The chemical problem at this site is to cover exposed aromatic and aliphatic side chains without stranding the polar groups among them. The target, a DUF192 domain-containing protein from Clostridiaceae, mixes phenylalanines, leucines and isoleucines with serines, a histidine and several basic residues.

Target sequence: MKKLVCKDKEICTVYFADNFKDRLLGYMFRKKPHYEAILFKPCSSIHTFFMRFKLDVLFLDKDMVVIKKIERLQNGKIAYEKKGYYVIEAEEGRFSDIEVGDRLKIEDFFKKS

Starting design, an 86-residue helical minibinder: GEEEIIKAMFELLEKAKPKGVAKVTLKIVDKAEEKTKDPKQKEELKGIIELIKEHAEHLPPEVLVAAAVYFGVLAGLSLAEILAIQ

Predicted structure:
Amino acid sequence: MKKLVCKDKEICTVYFADNFKDRLLGYMFRKKPHYEAILFKPCSSIHTFFMRFKLDVLFLDKDMVVIKKIERLQNGKIAYEKKGYYVIEAEEGRFSDIEVGDRLKIEDFFKKS
Amino acid sequence: GEEEIIKAMFELLEKAKPKGVAKVTLKIVDKAEEKTKDPKQKEELKGIIELIKEHAEHLPPEVLVAAAVYFGVLAGLSLAEILAIQ
């Protein structure tokens, strides 16, 4: 688990989905999020099939700059951004303070300095 | 249940790899569109078909497999019928 940071403020914790199962499932079938956010890399597309809550989705370039933000993405959709290298998803509202153009950082819990 | 759906997604992936995941998933979604009677849902399926055709090289296998199983189930195909489509 790591921290997602924007403008020197901690936004939430984030789980890195680094295997096929975690990338396929995401929040699938969950009635409530089991992680505050999930990060995928490399990634330029996501799905919301079998989702039970709406998502906020961020597409990031290789420099961790937000290039696309989708709010309240409904179940049964595919979202794609050609220039995306990271995708971060969370329950709707989680990324309300994050805007296109913001550069995000990922920090370890125990390396806060 | 949920376990059977997840297992079907993994089985579909393995079955589809030799023939091309996009190709196999398109056949499934085409079948789902044919079976679907509700005009709104049918239109949505046509949009998904076009998206897969246009962006096949950019959609990862996890997205393709999830779409095929989701729309197959929504259209009333059993998991066995979905996995039988070549």

All structures and outcomes here are computed rather than measured, so real binding may differ. Every mutation is in the binder, and each mutant is built on and compared with the reference, meaning the best design so far.

## Mutant 1: p.Glu2Pro

Binder Glu2, at the start of helix 1, lies against target Phe29 and forms a salt bridge with target Arg52. With proline there, predicted binding drops sharply. The complex can no longer be placed reliably, so the new contacts are unknown. Losing the salt bridge may matter in this particular background.

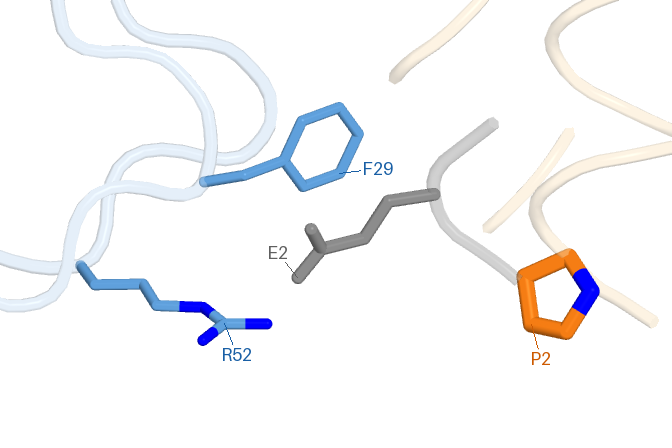
p.Glu2Pro is laid onto the earlier design's pose beside target Phe29 and Arg52, with the old side chain gray, the new one orange and target residues blue. Here and below, any dashes link polar atoms that lie close in one sampled model; the text goes by what most predictions agree on, which may be fewer bonds.

## Mutant 2: p.Pro60His and p.Tyr70Leu

Binder Pro60, in a loop, grazes target Ser45. Binder Tyr70, in helix 4, covers target Phe49, Phe50 and Gly76 and hydrogen-bonds to target Asn75. The pair is predicted to make the design bind far worse. No dependable binding geometry emerges. Leucine plausibly cannot replace the ring and its hydroxyl, but neither mutation is tested alone.

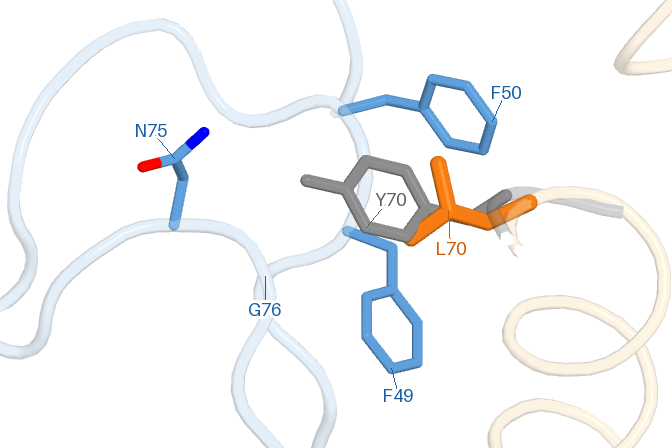
p.Tyr70Leu is shown with target Phe49, Phe50, Asn75 and Gly76.

## Mutant 3: p.Pro60Glu

Here only binder Pro60, with its marginal contact to target Ser45, changes. Grafting glutamate onto the reference greatly improves its modelled grip, and the mutation is carried forward.

Binder Glu60 forms a salt bridge with target Arg23, rests against target Cys43 and Ser45, and hydrogen-bonds to the backbone of target Ser44. Its own backbone bonds to target Ser45. Proline has no amide hydrogen to donate, so the gain could come from the main chain as well as the new charge.

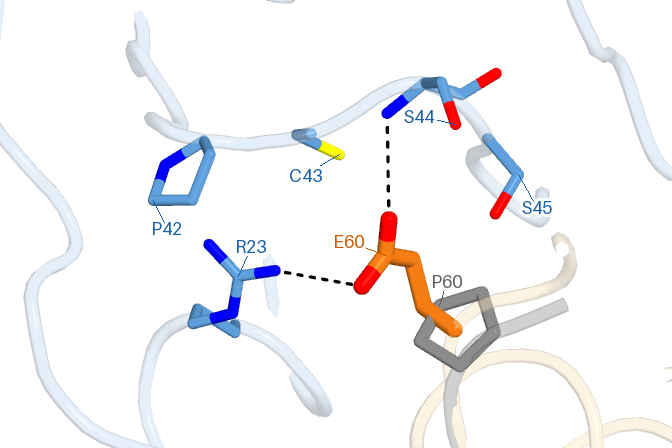
p.Pro60Glu is shown with target Arg23 and Pro42 through Ser45.

## Mutant 4: p.Glu44Lys

Binder Glu44, in helix 3, pairs with target Lys77 in the starting design but now only skims it and target Gly76. With the charge reversed, predicted binding stays about level, and the reference stands. The lysine just brushes target Gly76, while binder His58 picks up target Lys82. There is probably little interaction left at this position to lose.

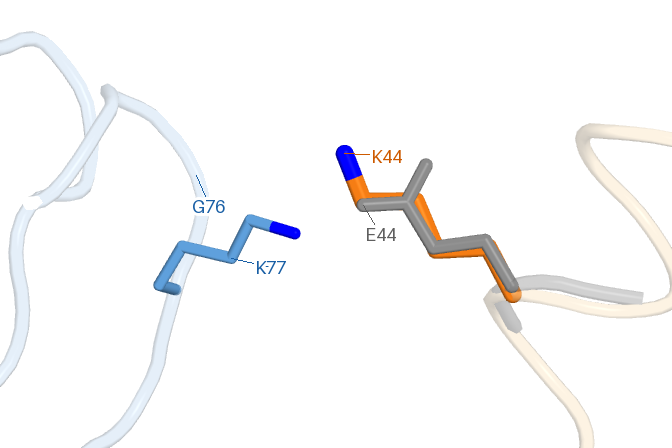
p.Glu44Lys is shown near target Gly76 and Lys77.

## Mutant 5: p.Glu2Pro and p.His55Asn

Binder Glu2 contacts target Phe29 and Arg52, and binder His55, in helix 3, leans on target Tyr80. The double mutant is expected to bind much like the reference and is not kept. Proline retains target Phe29 without the salt bridge, and asparagine adds a hydrogen bond to target Tyr80. Either the improved loop now makes the proline tolerable or the asparagine compensates for it.

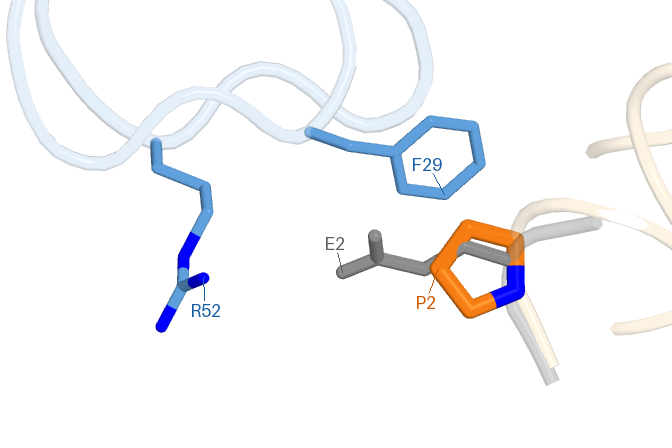
p.Glu2Pro is shown with target Phe29 and Arg52.

## Mutant 6: p.Glu44Lys and p.Leu45Gln

Binder Glu44 hardly reaches target Gly76 and Lys77, and its helix 3 neighbour Leu45 has no lasting target contact. Adding both mutations improves the computed grip, giving a new reference.

Neither new side chain holds onto the target. Instead, binder Ile48 gains target Lys77 and Ile78, and binder Ile52 gains target Ile78, while binder Tyr70 leaves target Gly76. This suggests that helix 3 settles differently. Since the lysine alone is neutral, the benefit likely needs the glutamine, by itself or in combination.

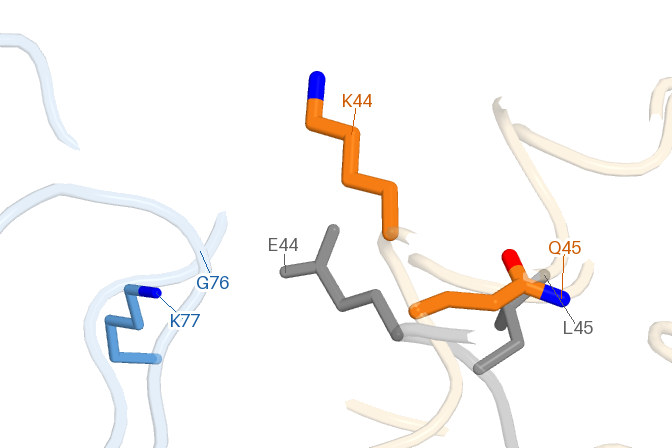
p.Glu44Lys and p.Leu45Gln are shown with target Gly76 and Lys77.

## Mutant 7: p.Glu60Tyr

Binder Glu60 pairs with target Arg23 and engages target Cys43 through Ser45. Given tyrosine, predicted binding drops. The ring lies against target Cys43 and Ser44 and the backbone bond to target Ser45 survives, but the other polar contacts go, and binder Val63 loses target His47. A bulky ring may fit this polar corner poorly.

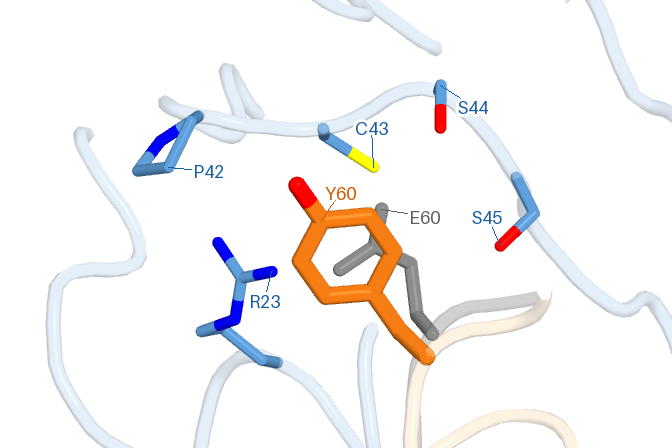
p.Glu60Tyr is shown with target Arg23 and Pro42 through Ser45.

## Mutant 8: p.Met9Trp

Binder Met9, in helix 1, nestles among target Leu24, Met28 and Phe50. Tryptophan makes the design bind far worse in the prediction. It keeps those partners and adds target Phe29, so the contacts alone do not explain the loss. Perhaps a rigid indole cannot adapt to a space that flexible methionine fills comfortably.

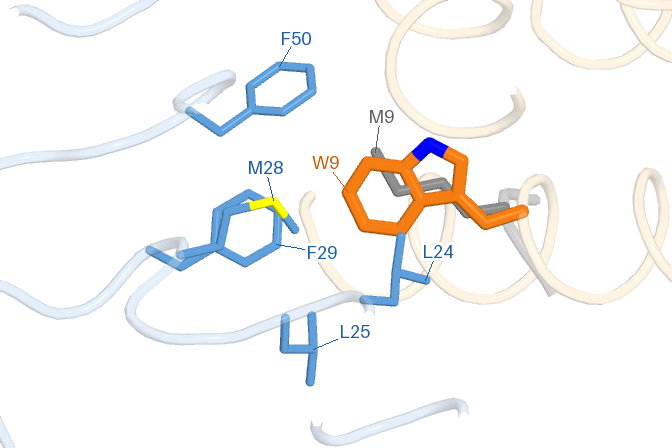
p.Met9Trp is shown among target Leu24, Leu25, Met28, Phe29 and Phe50.

## Mutant 9: p.Glu2Asp

This shortens binder Glu2, the partner of target Phe29 and Arg52, by one methylene. The swap leaves the modelled grip essentially unchanged, and glutamate stays. Aspartate preserves both the packing and the salt bridge, suggesting that exact reach matters little at this end of the helix.

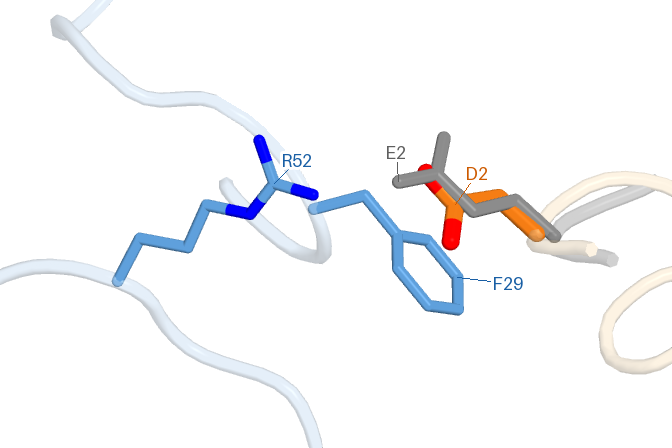
p.Glu2Asp is shown beside target Phe29 and Arg52.

## Mutant 10: p.Glu60Phe

Binder Glu60 again starts with polar links to target Arg23, Ser44 and Ser45. With phenylalanine, computed binding falls. The ring meets target Pro42, Cys43 and Ser44, and of those links only the backbone bond to target Ser45 remains. The resemblance to tyrosine points to aromatic bulk, with or without a hydroxyl, as the likely trouble.

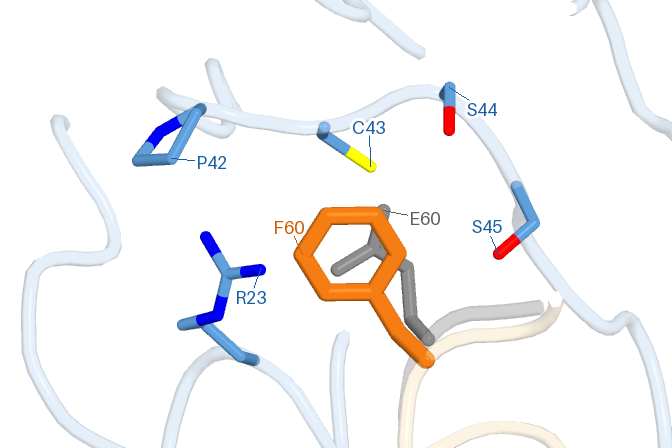
p.Glu60Phe is shown with target Arg23 and Pro42 through Ser45.

## Mutant 11: p.Glu2Ser and p.Phe10Thr

In helix 1, binder Glu2 touches target Phe29 and Arg52, while binder Phe10 covers target Phe20 and Lys21. Together the mutations make no clear difference to predicted binding and are left behind. Serine keeps target Phe29 and threonine keeps target Phe20. The salt bridge and the contact with target Lys21 appear dispensable in this background.

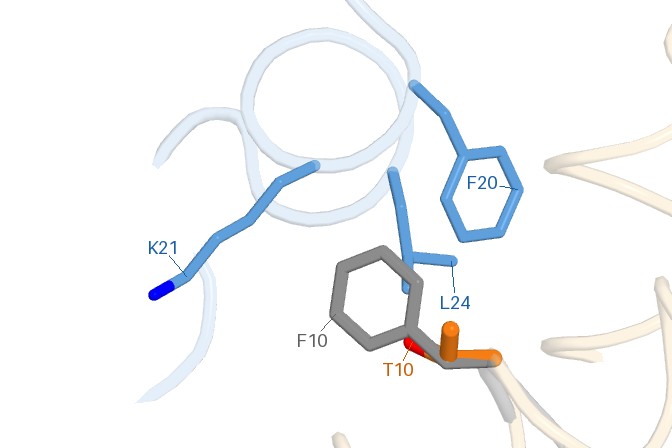
p.Phe10Thr is shown with target Phe20, Lys21 and Leu24.

## Mutant 12: p.Ala66His

Binder Ala66, in helix 4, sets its methyl group against target His47. Putting histidine there greatly loosens the predicted grip. The imidazole contacts target Leu24, Met28, His47 and Phe49, with hydrogen bonds to target His47 and the backbone of target Leu24. Crowding and the cost of burying a polar ring probably outweigh these additions.

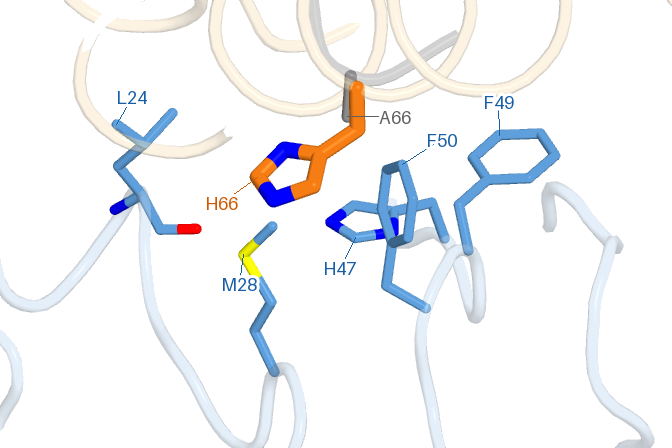
p.Ala66His is shown among target Leu24, Met28, His47, Phe49 and Phe50.

## Mutant 13: p.Ile48Thr

Binder Ile48, in helix 3, rests on target Lys77 and Ile78. With threonine, predicted binding rises, and this becomes the reference.

Threonine keeps both partners, adds target Phe49 and hydrogen-bonds to the backbone of target Gly76, which binder Tyr70 also touches again. It is beta-branched like isoleucine but smaller and carries a hydroxyl, so it likely preserves the packing while satisfying a polar group at the edge of the hydrophobic patch.

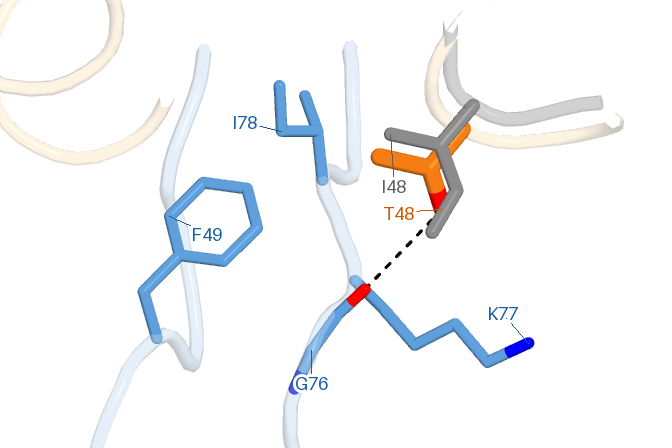
p.Ile48Thr is shown with target Phe49, Gly76, Lys77 and Ile78.

## Mutant 14: p.Met9Arg and p.Glu62Asp

Binder Met9 sits among target Leu24, Met28 and Phe50. Binder Glu62, in helix 4, lies along target Phe20, Arg23 and Leu24, forming a salt bridge with the arginine. This mutant is expected to bind far worse.

The new arginine hydrogen-bonds to target His47 and the backbone of target Leu24 but loses target Phe50. The shorter aspartate loses the salt bridge and makes only glancing contacts. Charge in a greasy pocket and insufficient reach could each contribute.

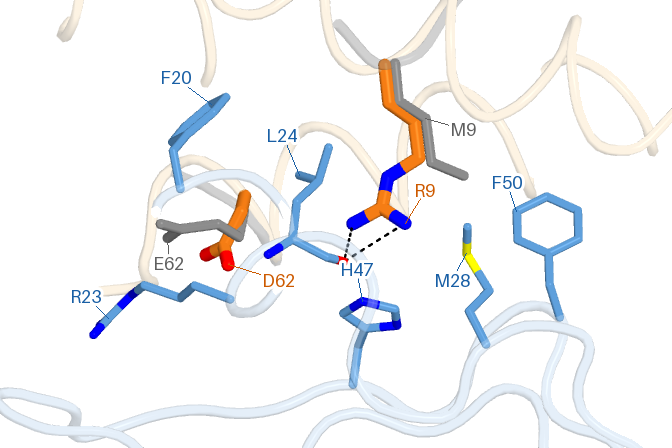
p.Met9Arg and p.Glu62Asp are shown with target Phe20, Arg23, Leu24, Met28, His47 and Phe50.

## Mutant 15: p.Ile52Lys

Binder Ile52, in helix 3, presses on target Ile78. Introducing lysine weakens the modelled hold severely. It finds no stable target partner, and binder Thr48 loses target Phe49, Ile78 and the bond to target Gly76. The isoleucine therefore seems to help seat this whole stretch of helix.

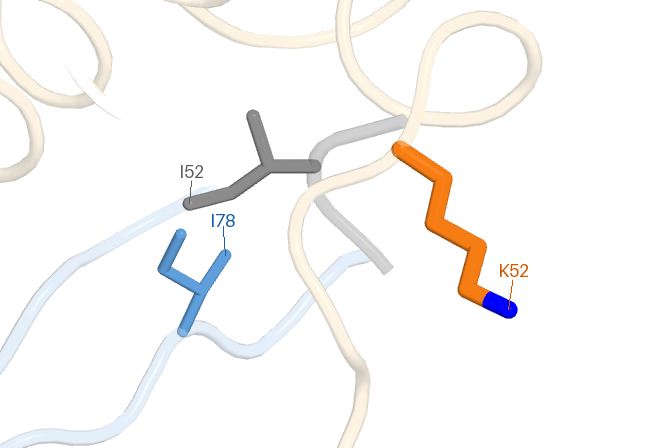
p.Ile52Lys is shown beside target Ile78.

## Mutant 16: p.His58Trp and p.Leu59Arg

Binder His58, at the end of helix 3, touches target Tyr80, and binder Leu59, in the following loop, touches target Ile78 and Tyr80. Given both mutations, predicted binding falls steeply.

Tryptophan spreads over target Ser45, Ile78 and Tyr80, while arginine only skirts target Ser44 and Gly84. Binder Glu60 loses its salt bridge and its backbone bond to target Ser45, although its side chain now bonds to that serine. A displaced loop is a plausible cause, and either mutation could be responsible.

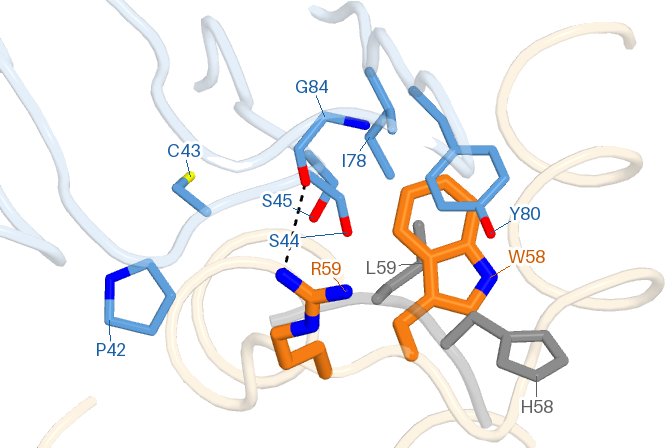
p.His58Trp and p.Leu59Arg are shown with target Pro42 through Ser45, Ile78, Tyr80 and Gly84.

## Mutant 17: p.Glu60Gly

This removes the side chain through which binder Glu60 engages target Arg23, Cys43 and Ser44. The design is predicted to bind about as well, and the reference keeps glutamate.

Glycine retains only the backbone bond to target Ser45, while binder Pro61 gains target Phe20. The earlier benefit of replacing proline may thus owe more to the main chain than to the salt bridge. Tyrosine and phenylalanine keep that bond too, which suggests their bulk carries its own penalty.

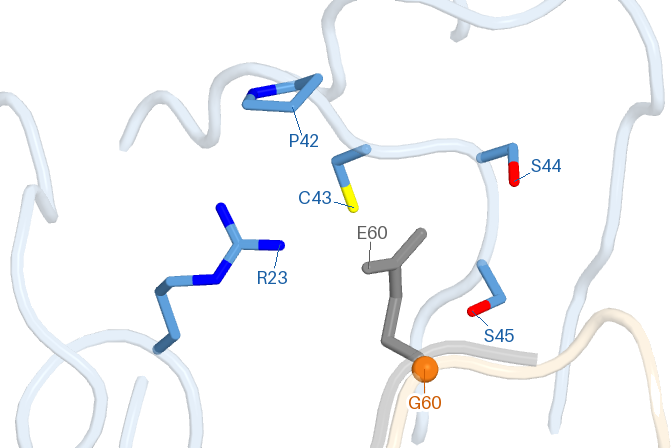
p.Glu60Gly is shown with target Arg23 and Pro42 through Ser45.

## Mutant 18: p.Thr48Lys and p.Glu60Val

Binder Thr48 contacts target Phe49 and Gly76 through Ile78, and binder Glu60 contacts target Arg23 and Cys43 through Ser45. Grafting in both mutations greatly loosens the computed grip. Only the hydrogen bonds to target Gly76 and Ser45 remain at these positions, and binder Ile52 loses target Ile78. Lost helix 3 packing is a likely contributor, though branched valine may also strain the loop.

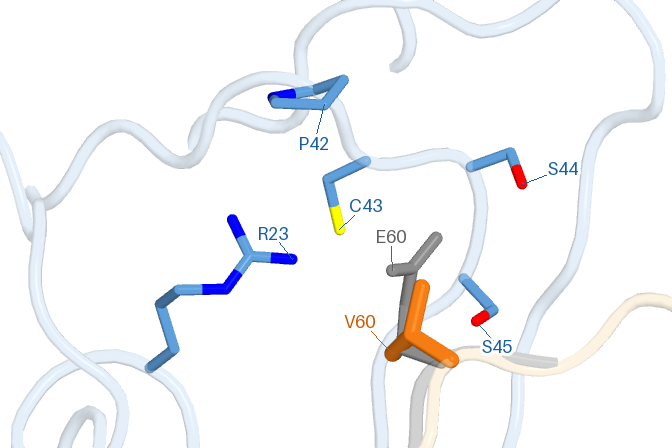
p.Glu60Val is shown with target Arg23 and Pro42 through Ser45.

## Mutant 19: p.Leu51Val

Binder Leu51, in helix 3, also lies against target Ile78. With valine, predicted binding holds roughly steady, and the reference is unchanged. The smaller side chain still reaches target Ile78, which apparently suffices.

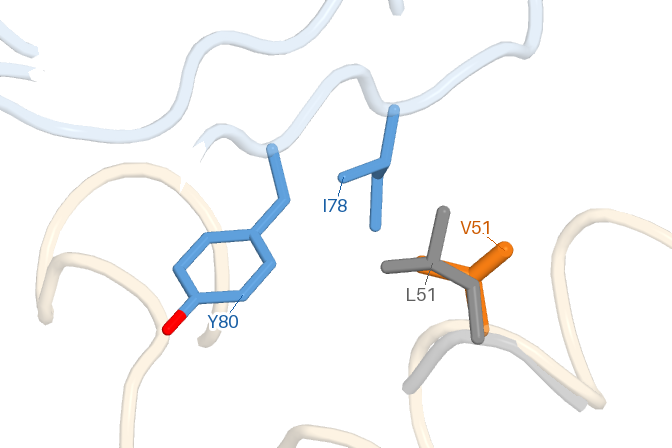
p.Leu51Val is shown with target Ile78 and Tyr80.

## The overall best and what the target wants

The best design is mutant 13, which carries p.Glu44Lys, p.Leu45Gln, p.Ile48Thr and p.Pro60Glu. It is predicted to bind far better than the start, with a confidently modelled interface.

Final sequence: GEEEIIKAMFELLEKAKPKGVAKVTLKIVDKAEEKTKDPKQKEKQKGTIELIKEHAEHLEPEVLVAAAVYFGVLAGLSLAEILAIQ

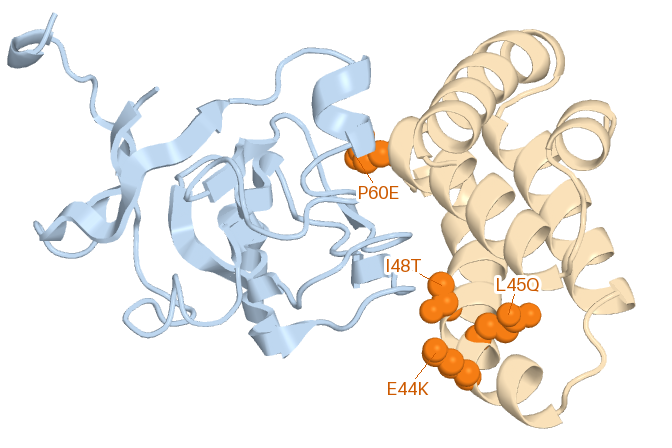
The whole final complex shows the target in pale blue and the binder in pale orange, with side chains that differ from the start as orange spheres.

The predictions favor a closely fitted hydrophobic centre. That means a flexible nonpolar side chain such as binder Met9 against target Leu24, Met28 and Phe50, and a small one such as binder Ala66 against target His47. Around target Ile78 and Tyr80, they favor aliphatic packing from binder Ile52 and probably Leu59, with either leucine or valine at binder position 51. Binder Tyr70 over the target's phenylalanines and binder Glu62 beside target Arg23 also look worth keeping, although each is changed only in a double mutant.

At the edges, the predictions favor hydrogen bonds involving the main chain. Binder position 48 suits threonine, which reaches the backbone of target Gly76, and binder position 60 suits glutamate or glycine, whose backbone bonds to target Ser45. Lysine and glutamine together at binder positions 44 and 45 seem to help indirectly, while binder positions 2 and 10 tolerate the tested changes once the loop is engaged.

They argue against proline or aromatic rings at binder position 60, added bulk at binder positions 9 and 66, and long positive side chains in place of residues that pack against the target's hydrophobic patches.